Mutations in a minibinder against a bacterial NADAR family protein

The target is a bacterial protein of the NADAR family. Its binding site is built from loops and helices, with many arginines set around a few hydrophobic side chains.

Target sequence: MVDNVAELAERAARGERFKYLYFYGHRPRRDGAIGKGCLSQWWPAPFEVEGVEYATAEHWMMARKARLFGDEEAEQRAVAARHPRQAKAAGRSVQGFDPSVWERERFGIVVEGSLRKFGQHGELREYLLGTNSRVLVEASPLDRVWGVGLAADDARVRDPSQWRGENLLGFALMEARTRLLTRTGTLT

The starting design, a 65-residue helical minibinder: MSEKIRRKIEDYKKNASPELKEILDYVLKQITPENWEALDRMGLDGEQLVDMIYSADNPRPKKYR

Predicted starting complex, target first:
């Protein structure tokens, strides 16, 4: 439903009430139960797309970034990376990179990766669907693209008009959540 | 405060590749005092701090894209 900060801020300013879930980091809970960490692109949840396994959603995103620009060598390095940090490094090395094309395509790429990640792991699917209609907010003080540029304990994080980032990961997760609810239904 | 975070990052950097060190040094210089305070409150260990710093998408010079 809501898919960008401007729309969210406008609706909140008109008095619409939203519930929020603030997340950051990929550290597992000590008791082993699935928690907010599973929302991270760095959470270790291998998933398969077209016969290729991606160790994390970050591996997926960086491999698809490389593919978008025809850099097959960087794509293979991202897929084969042992750690998401190395997958990110592969994505940073992509030849022929065009920022405007990436900015146009990255949201859809992350939505598809999220759909596959959460669709292929029953416990993750249950966690994501269990967030119901909450607005998912990546509370990263350093990331203004995928997060909001504010930590979760910053009072400004509760007011979308004061966010300093686009929260693209949060909105992509919400889109994947919606699509997972409709995958069992038939679209006409 | 920032001394604890600085020590954690420096300990991690001791075994980092030259490329990773260069990226960390650049990004660390861009972190504002407000952001340092926020990082300090998060209670992250050195690996978590480096991962957060490294993974964040922010404007960067073309050579570090």
């Amino acid at each position: 439903m809501v898919d960008n900060v401007a729309e969210l801020a406008e609706r909140a300013a008109r008095g619409e009430r939203f519930k929020y879930l603030y997340f950051y980091g990929h550290r597992p809970r000590r008791d082993g139960a699935i928690g907010k960490g599973c929302l991270s692109q760095w959470w270790p949840a291998p998933f398969e797309v077209e016969g290729v396994e991606y160790a994390t959603a970050e591996h997926w995103m960086m491999a698809r970034k490389a593919r978008l620009f025809g850099d097959e060598e960087a794509e293979q390095r991202a897929v084969a990376a042992r750690h998401p940090r190395q997958a990110k490094a592969a994505g940073r090395s992509v030849q022929g990179f065009d920022p405007s094309v990436w900015e146009r395509e990255r949201f859809g790429i992350v939505v598809e990766g999220s759909l596959r990640k959460f669709g292929q792991h029953g416990e993750l699917r249950e966690y994501l669907l269990g967030t119901n209609s909450r607005v998912l907010v990546e509370a990263s003080p350093l990331d203004r693209v995928w997060g909001v540029g504010l930590a979760a304990d910053d009072a400004r994080v509760r007011d979308p008009s004061q966010w300093r980032g686009e929260n693209l990961l949060g909105f992509a997760l919400m889109e994947a959540r919606t699509r997972l609810l409709t995958r069992t239904g038939t679209l006409t | 405060m920032s001394e604890k975070i600085r020590r954690k990052i420096e300990d991690y950097k001791k075994n980092a590749s030259p490329e990773l060190k260069e990226i960390l040094d650049y990004v660390l210089k861009q972190i504002t005092p407000e952001n340092w305070e926020a990082l300090d409150r998060m209670g992250l260990d050195g690996e978590q701090l480096v991962d957060m710093i490294y993974s964040a998408d922010n404007p960067r010079p073309k050579k570090y894209r």

All structures here are predicted, and every verdict on binding is computed from their interfaces rather than measured.

In the starting model, the binder's third and fourth helices gather around target Pro141 and Leu142. The fourth also meets target Trp42 and a basic stretch of helix carrying Arg85, Lys88 and Arg92, while the binder loop that follows runs along target residues 142 to 146. Each mutant is made from the best design so far and ranked against it.

Once Gln48Glu is made in the binder's fourth helix, the predicted interaction with the target stays about as it is in the starting design. The glutamine rests against target Arg27, and the glutamate turns that contact into a salt bridge. Elsewhere, a backbone hydrogen bond between binder Asp57 and target Arg144 disappears, which may offset any benefit. The mutation is not kept.

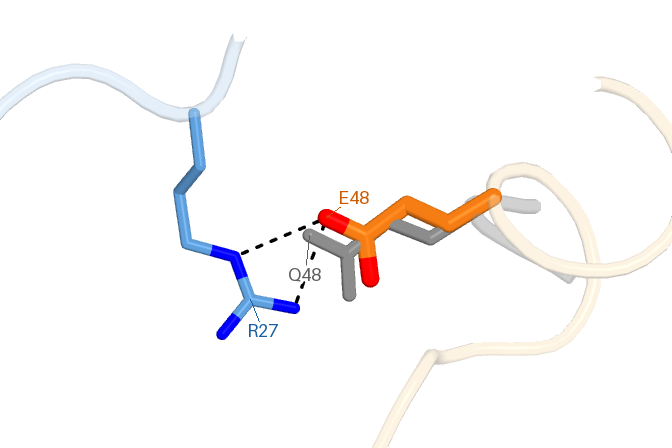
Gln48Glu beside target Arg27, with the old side chain in gray, the new one in orange and the target residue in blue. These views use one predicted model apiece and draw its polar contacts as dashes; the text goes by what most predictions agree on, which may be fewer bonds.

The Tyr54Leu mutation, in the same helix, greatly boosts predicted affinity. The tyrosine lies against target Arg85, Lys88 and Arg92. Leucine gives up that packing but keeps the backbone hydrogen bond to Arg92, and binder Asp51 gains a contact with target His26. The contacts alone hardly explain so large a gain, though a smaller side chain may let the helix seat more comfortably. This becomes the best design so far.

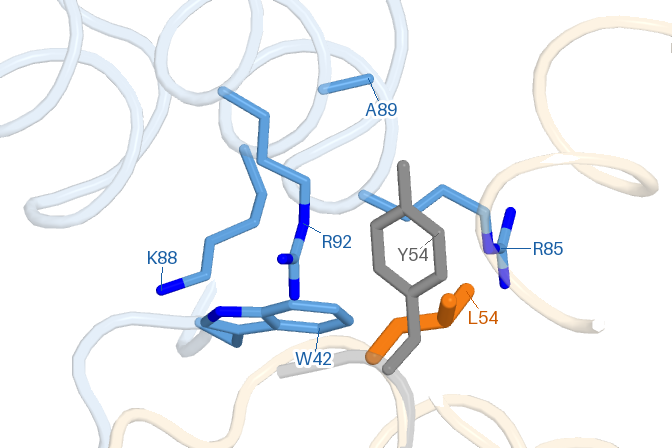
Tyr54Leu among target Trp42, Arg85, Lys88, Ala89 and Arg92.

Leu54Tyr together with Arg60Gly is flagged for a predicted loss of affinity. The restored ring presses on target Arg85, Lys88, Ala89 and Arg92, while binder Tyr12 loses its hydrogen bond to target Arg85. Binder loop position 60 has no lasting contact as either arginine or glycine. Given the previous mutant, the tyrosine is the likely culprit, although the glycine's own effect is not isolated. Neither mutation is kept.

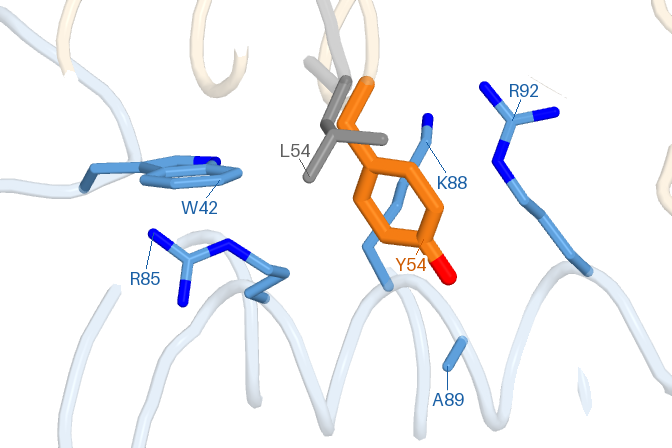
Leu54Tyr among target Trp42, Arg85, Lys88, Ala89 and Arg92.

With Val27His included, the binder is expected to track the best design so far closely. This position in the second helix only grazes target Arg92, whether it holds valine or the more polar histidine, so there seems to be little interaction to gain or lose. Valine stays.

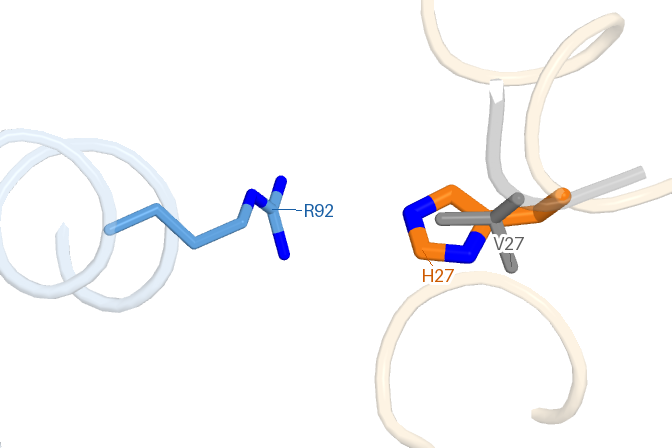
Val27His near target Arg92.

Pro61Tyr, in the binder's C-terminal loop, leaves the modelled hold on the target tighter. The proline has no persistent partner, and the tyrosine merely brushes target Arg92 and Leu142. The new contacts lie earlier in the loop: binder Ala56 gains a backbone hydrogen bond to target Arg92, binder Asp57 a salt bridge to the same arginine, and binder Asn58 a contact with target Arg144. Replacing the rigid proline may let the loop settle more closely. Tyr61 is carried forward with Leu54.

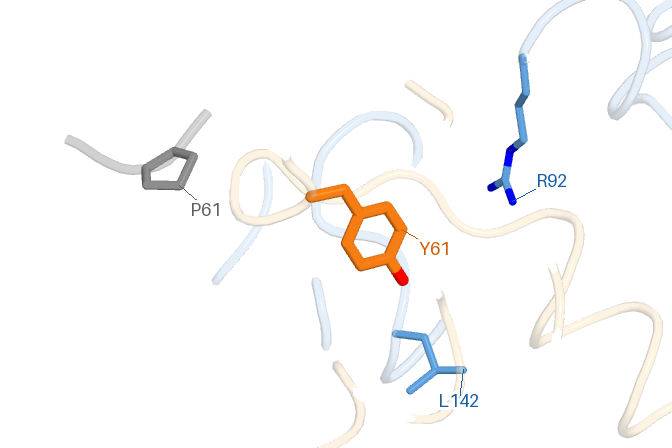
Pro61Tyr near target Arg92 and Leu142, with the old binder laid onto the new pose.

Once Glu34Tyr and Asn58Gln are made, the predicted interaction is severely undermined. Glu34, in the binder's third helix, pairs with target Arg156 and Arg164, and tyrosine trades those salt bridges for packing against target Leu150 and a hydrogen bond to Asp154. In the binder loop, Asn58 hydrogen bonds to the backbone of target Leu142 and leans on Arg144, whereas the longer glutamine only skims target Val145. Either the lost charge or the altered reach could be responsible, and both mutations are dropped.

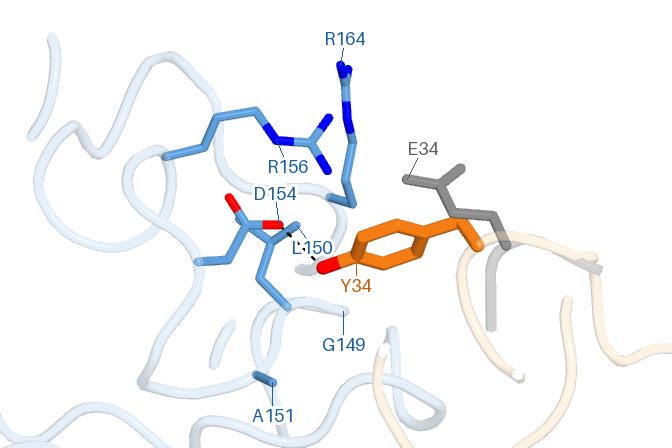
Glu34Tyr with target Leu150, Asp154, Arg156 and Arg164.

The Ser55Trp mutation, in the fourth helix, compromises predicted affinity. Serine sits against target Trp42, and the indole keeps that contact while spreading over target Arg85, Lys88, Ala89 and Arg92. Meanwhile Glu19, Leu20 and Ile23 of the binder's second helix lose their respective contacts with target Arg77, Arg85 and Ala89. The bulky ring plausibly wedges that helix away, so its extra packing comes at a price. Serine stays.

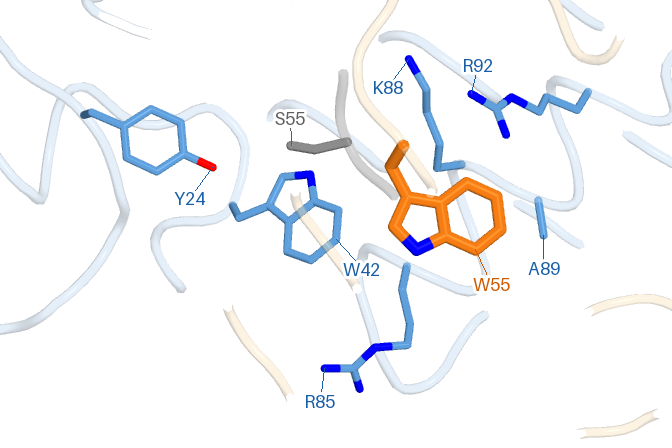
Ser55Trp among target Tyr24, Trp42, Arg85, Lys88, Ala89 and Arg92.

For Ala16Leu combined with Asn35Glu, the prediction flags a gain in affinity. In the third helix, Glu35 keeps the asparagine's contact with target Leu142 and adds a salt bridge to target Arg144, a natural match for this basic edge of the site. Binder loop residue 16 goes from no stable contact to a light touch on target Arg85, and nearby binder Leu20 now reaches target Gln86. The credit cannot be divided between the mutations, and both join the best design so far.

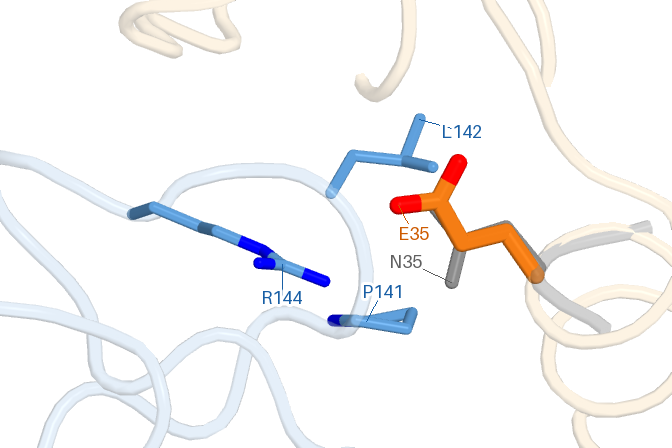
Asn35Glu beside target Pro141, Leu142 and Arg144.

With Glu19Leu and Ile53Phe included, the binder is predicted to perform much like the best design so far. Leucine in the second helix gives up the salt bridge to target Arg77 for glancing contacts with target Ala89 and Ser93. Phenylalanine in the fourth lies against target Leu142, which isoleucine scarcely reaches, but binder Glu35 loses its bridge to target Arg144. Gains and losses may cancel, and neither mutation is kept.

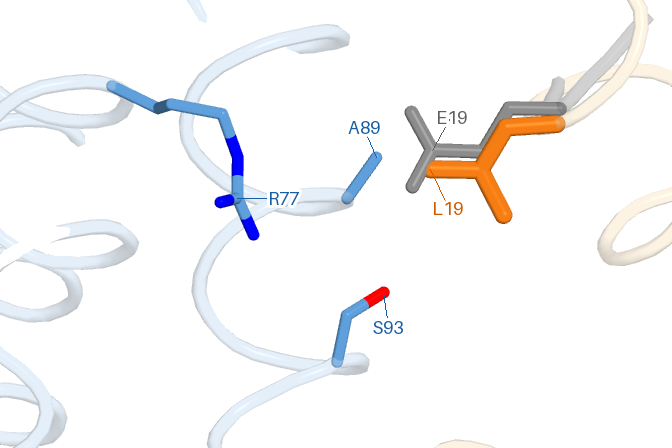
Glu19Leu with target Arg77, Ala89 and Ser93.

Glu35Trp leaves the binder's computed grip looser. The indole covers target Pro141, Leu142 and Arg144 but cannot form the glutamate's salt bridge, and binder Asn58 loses its hydrogen bond to the backbone of target Leu142. Since the previous mutant loses the same salt bridge at no net cost, disturbance of the neighbouring loop may matter as well as charge. Glutamate stays.

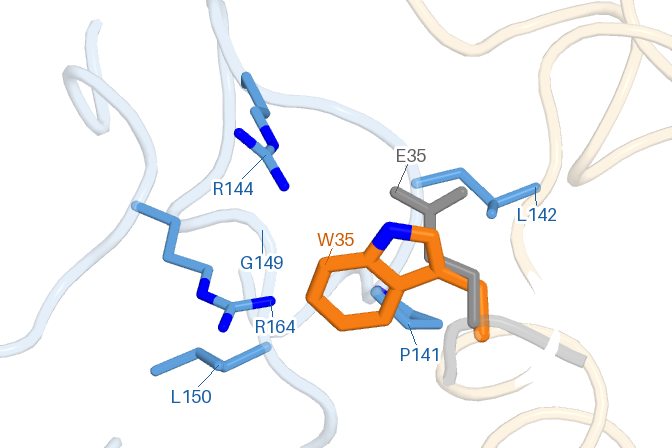
Glu35Trp with target Pro141, Leu142, Arg144, Leu150 and Arg164.

Once Asp51Gly and Asp57Ala are made, the modelled interaction is weakened. Asp51, in the fourth helix, contacts target Trp42 and pairs with target Arg85, while glycine offers almost no contact and tends to destabilize helices. Binder Asp57 forms salt bridges to target Lys88 and Arg92 and a hydrogen bond to Trp146. Alanine loses these, though its backbone still bonds to the target loop. The carboxylates probably matter as partners for this basic surface, but their separate shares are unknown. Both aspartates stay.

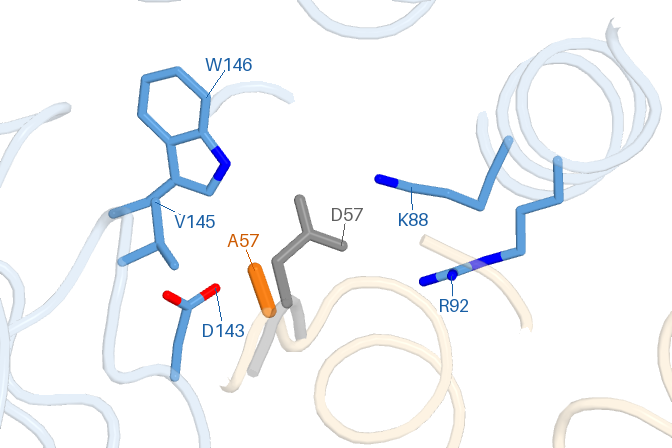
Asp57Ala among target Lys88, Arg92, Asp143, Val145 and Trp146.

The Ala56Tyr mutation, just past the fourth helix, lowers predicted affinity. Like alanine, tyrosine lies against target Leu142 and Asp143 and makes a backbone hydrogen bond to target Arg92. The contacts therefore do not explain the loss, though a large ring that finds no new partner may strain a closely fitted loop. Alanine stays.

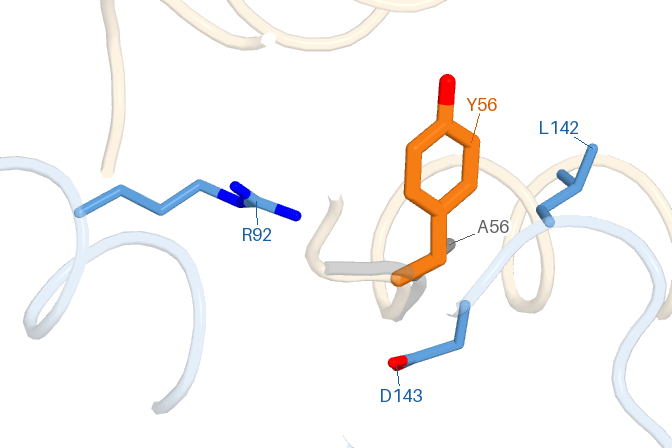
Ala56Tyr beside target Arg92, Leu142 and Asp143.

Asp45Lys registers as probably neutral for predicted affinity. The aspartate, in the loop before the fourth helix, pairs with target Arg27, whereas lysine finds no regular partner. Binder Glu47 and Gln48 also lose their contacts with that arginine. Tolerance of a charge reversal suggests that this corner of the site contributes little. The mutation is not kept.

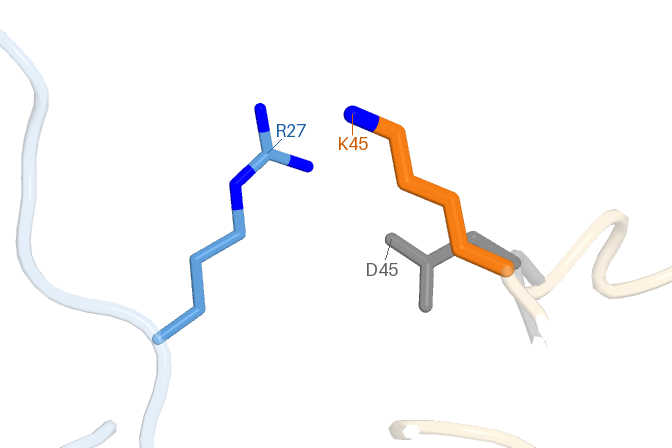
Asp45Lys near target Arg27.

With Gln48Glu included, now on the improved background, the binder is expected to stay level with the best design so far. Glutamate retains the glutamine's packing against target Arg27 and adds a salt bridge. Again the ion pair brings no clear benefit, perhaps because it only repays the cost of taking the charges out of water. Glutamine stays.

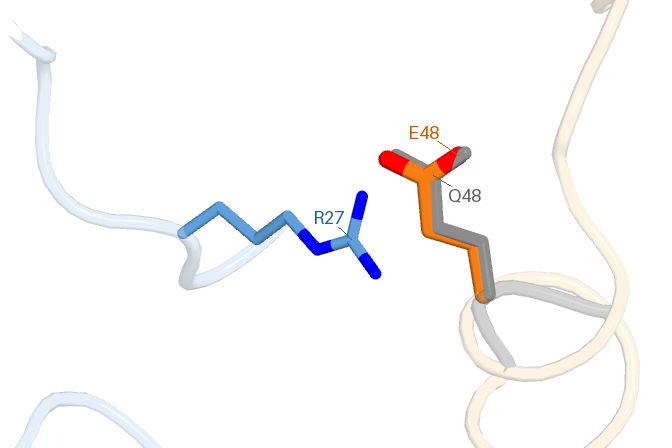
Gln48Glu beside target Arg27.

Leu54Arg leaves the predicted hold weaker. In this background the leucine rests against target Arg85. Arginine keeps that contact and hydrogen bonds to the backbone of Arg85, but it also brings like charges together, and binder Leu20 loses touch with target Arg85 and Gln86. Taken with the tyrosine result, this suggests that the position suits a compact, uncharged side chain. Leucine stays.

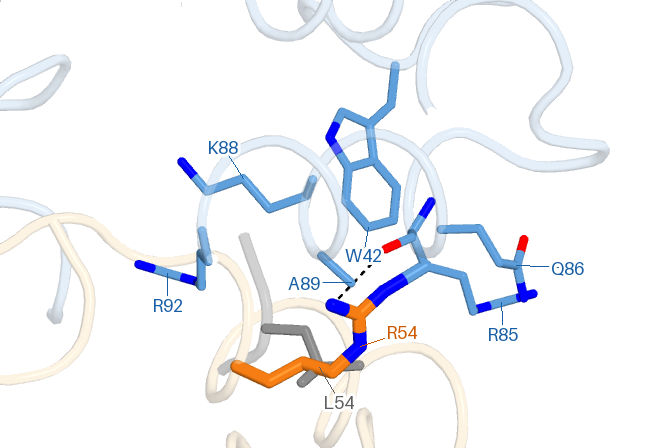
Leu54Arg among target Trp42, Arg85, Gln86, Lys88, Ala89 and Arg92.

Once Arg41Met is made in the third helix, the computed interaction is essentially preserved. The arginine's salt bridge to target Asp153 gives way to a faint contact, while binder Met42 picks up target Ala151. The bridge appears dispensable, but removing it offers no advantage, so arginine stays.

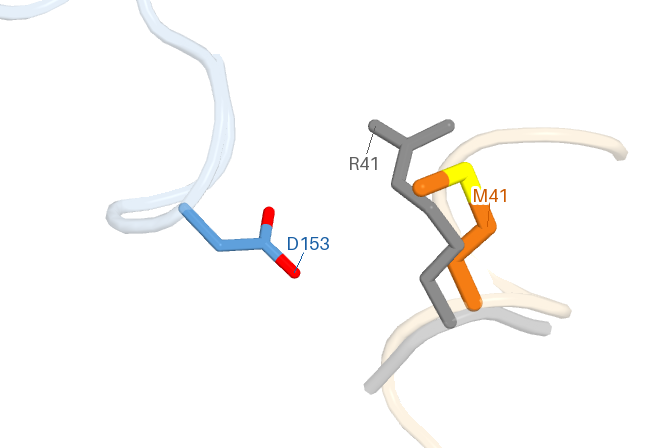
Arg41Met near target Asp153.

The Met42Leu mutation, next along that helix, spares predicted affinity. Leucine sits on target Pro141 as methionine does, and also reaches target Ala151. Nearby, binder Ile53 takes over from binder Met52 in contacting target Leu142. Either hydrophobic side chain seems to serve, and methionine stays.

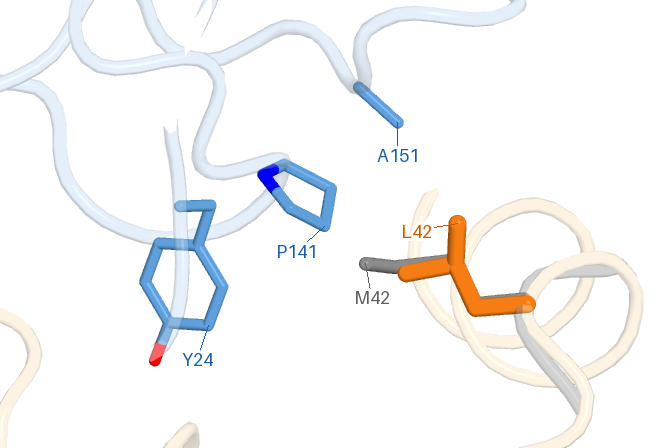
Met42Leu with target Tyr24, Pro141 and Ala151.

For Asp45Thr, the prediction signals little or no change in affinity. Threonine loses the aspartate's salt bridge to target Arg27 and makes no sustained contact of its own. Binder Glu47 also lets go of that arginine, while binder Gln48 switches from packing against it to hydrogen bonding. As with lysine, the charge at position 45 appears to matter little, and the mutation is not kept.

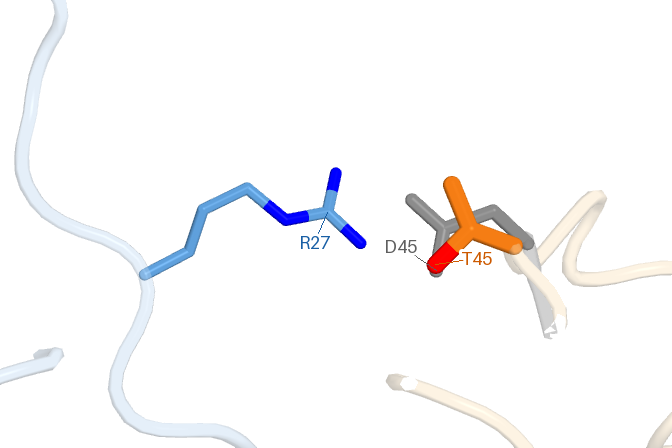
Asp45Thr near target Arg27.

The best design overall carries Ala16Leu, Asn35Glu, Tyr54Leu and Pro61Tyr. It ranks far above the start in predicted binding, and its interface is modelled with confidence.

Its sequence: MSEKIRRKIEDYKKNLSPELKEILDYVLKQITPEEWEALDRMGLDGEQLVDMILSADNPRYKKYR

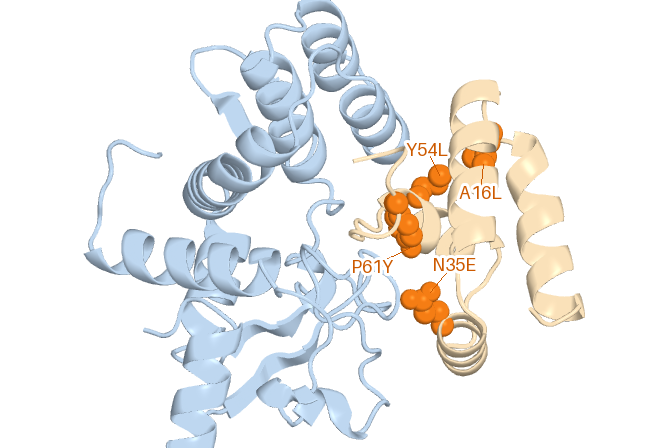
The whole final complex, with the target in pale blue, the binder in pale orange and the side chains that differ from the start as orange spheres.

Against this target, the predictions favor a hydrophobic patch flanked by acidic side chains. Binder Ile31, Ala38, Leu39, Met42 and Met52 cover target Pro141 and Leu142, with leucine equally acceptable at 42. Binder Glu34 pairs with target Arg156 and Arg164, binder Glu35 with target Arg144, binder Asp51 with target Arg85, and binder Asp57 with target Lys88 and Arg92. Binder Asn58 adds a hydrogen bond to the target backbone. Most evidence for these polar residues comes from paired mutations, so it supports them better as a group than singly.

The models also favor leucine at binder position 54, small residues at 55 and 56, and tyrosine over proline at 61, while Leu16 is supported only in company with Glu35. The substitutions at binder positions 27, 41, 45 and 48 make little difference, and extra charge pairing with target Arg27 earns nothing evident. The things to avoid are large aromatics at binder positions 35, 54, 55 and 56, a positive charge at 54, and stripping the acids from 34, 51 and 57. Where the binder already fits closely, a side chain that touches more of the target often lowers predicted affinity.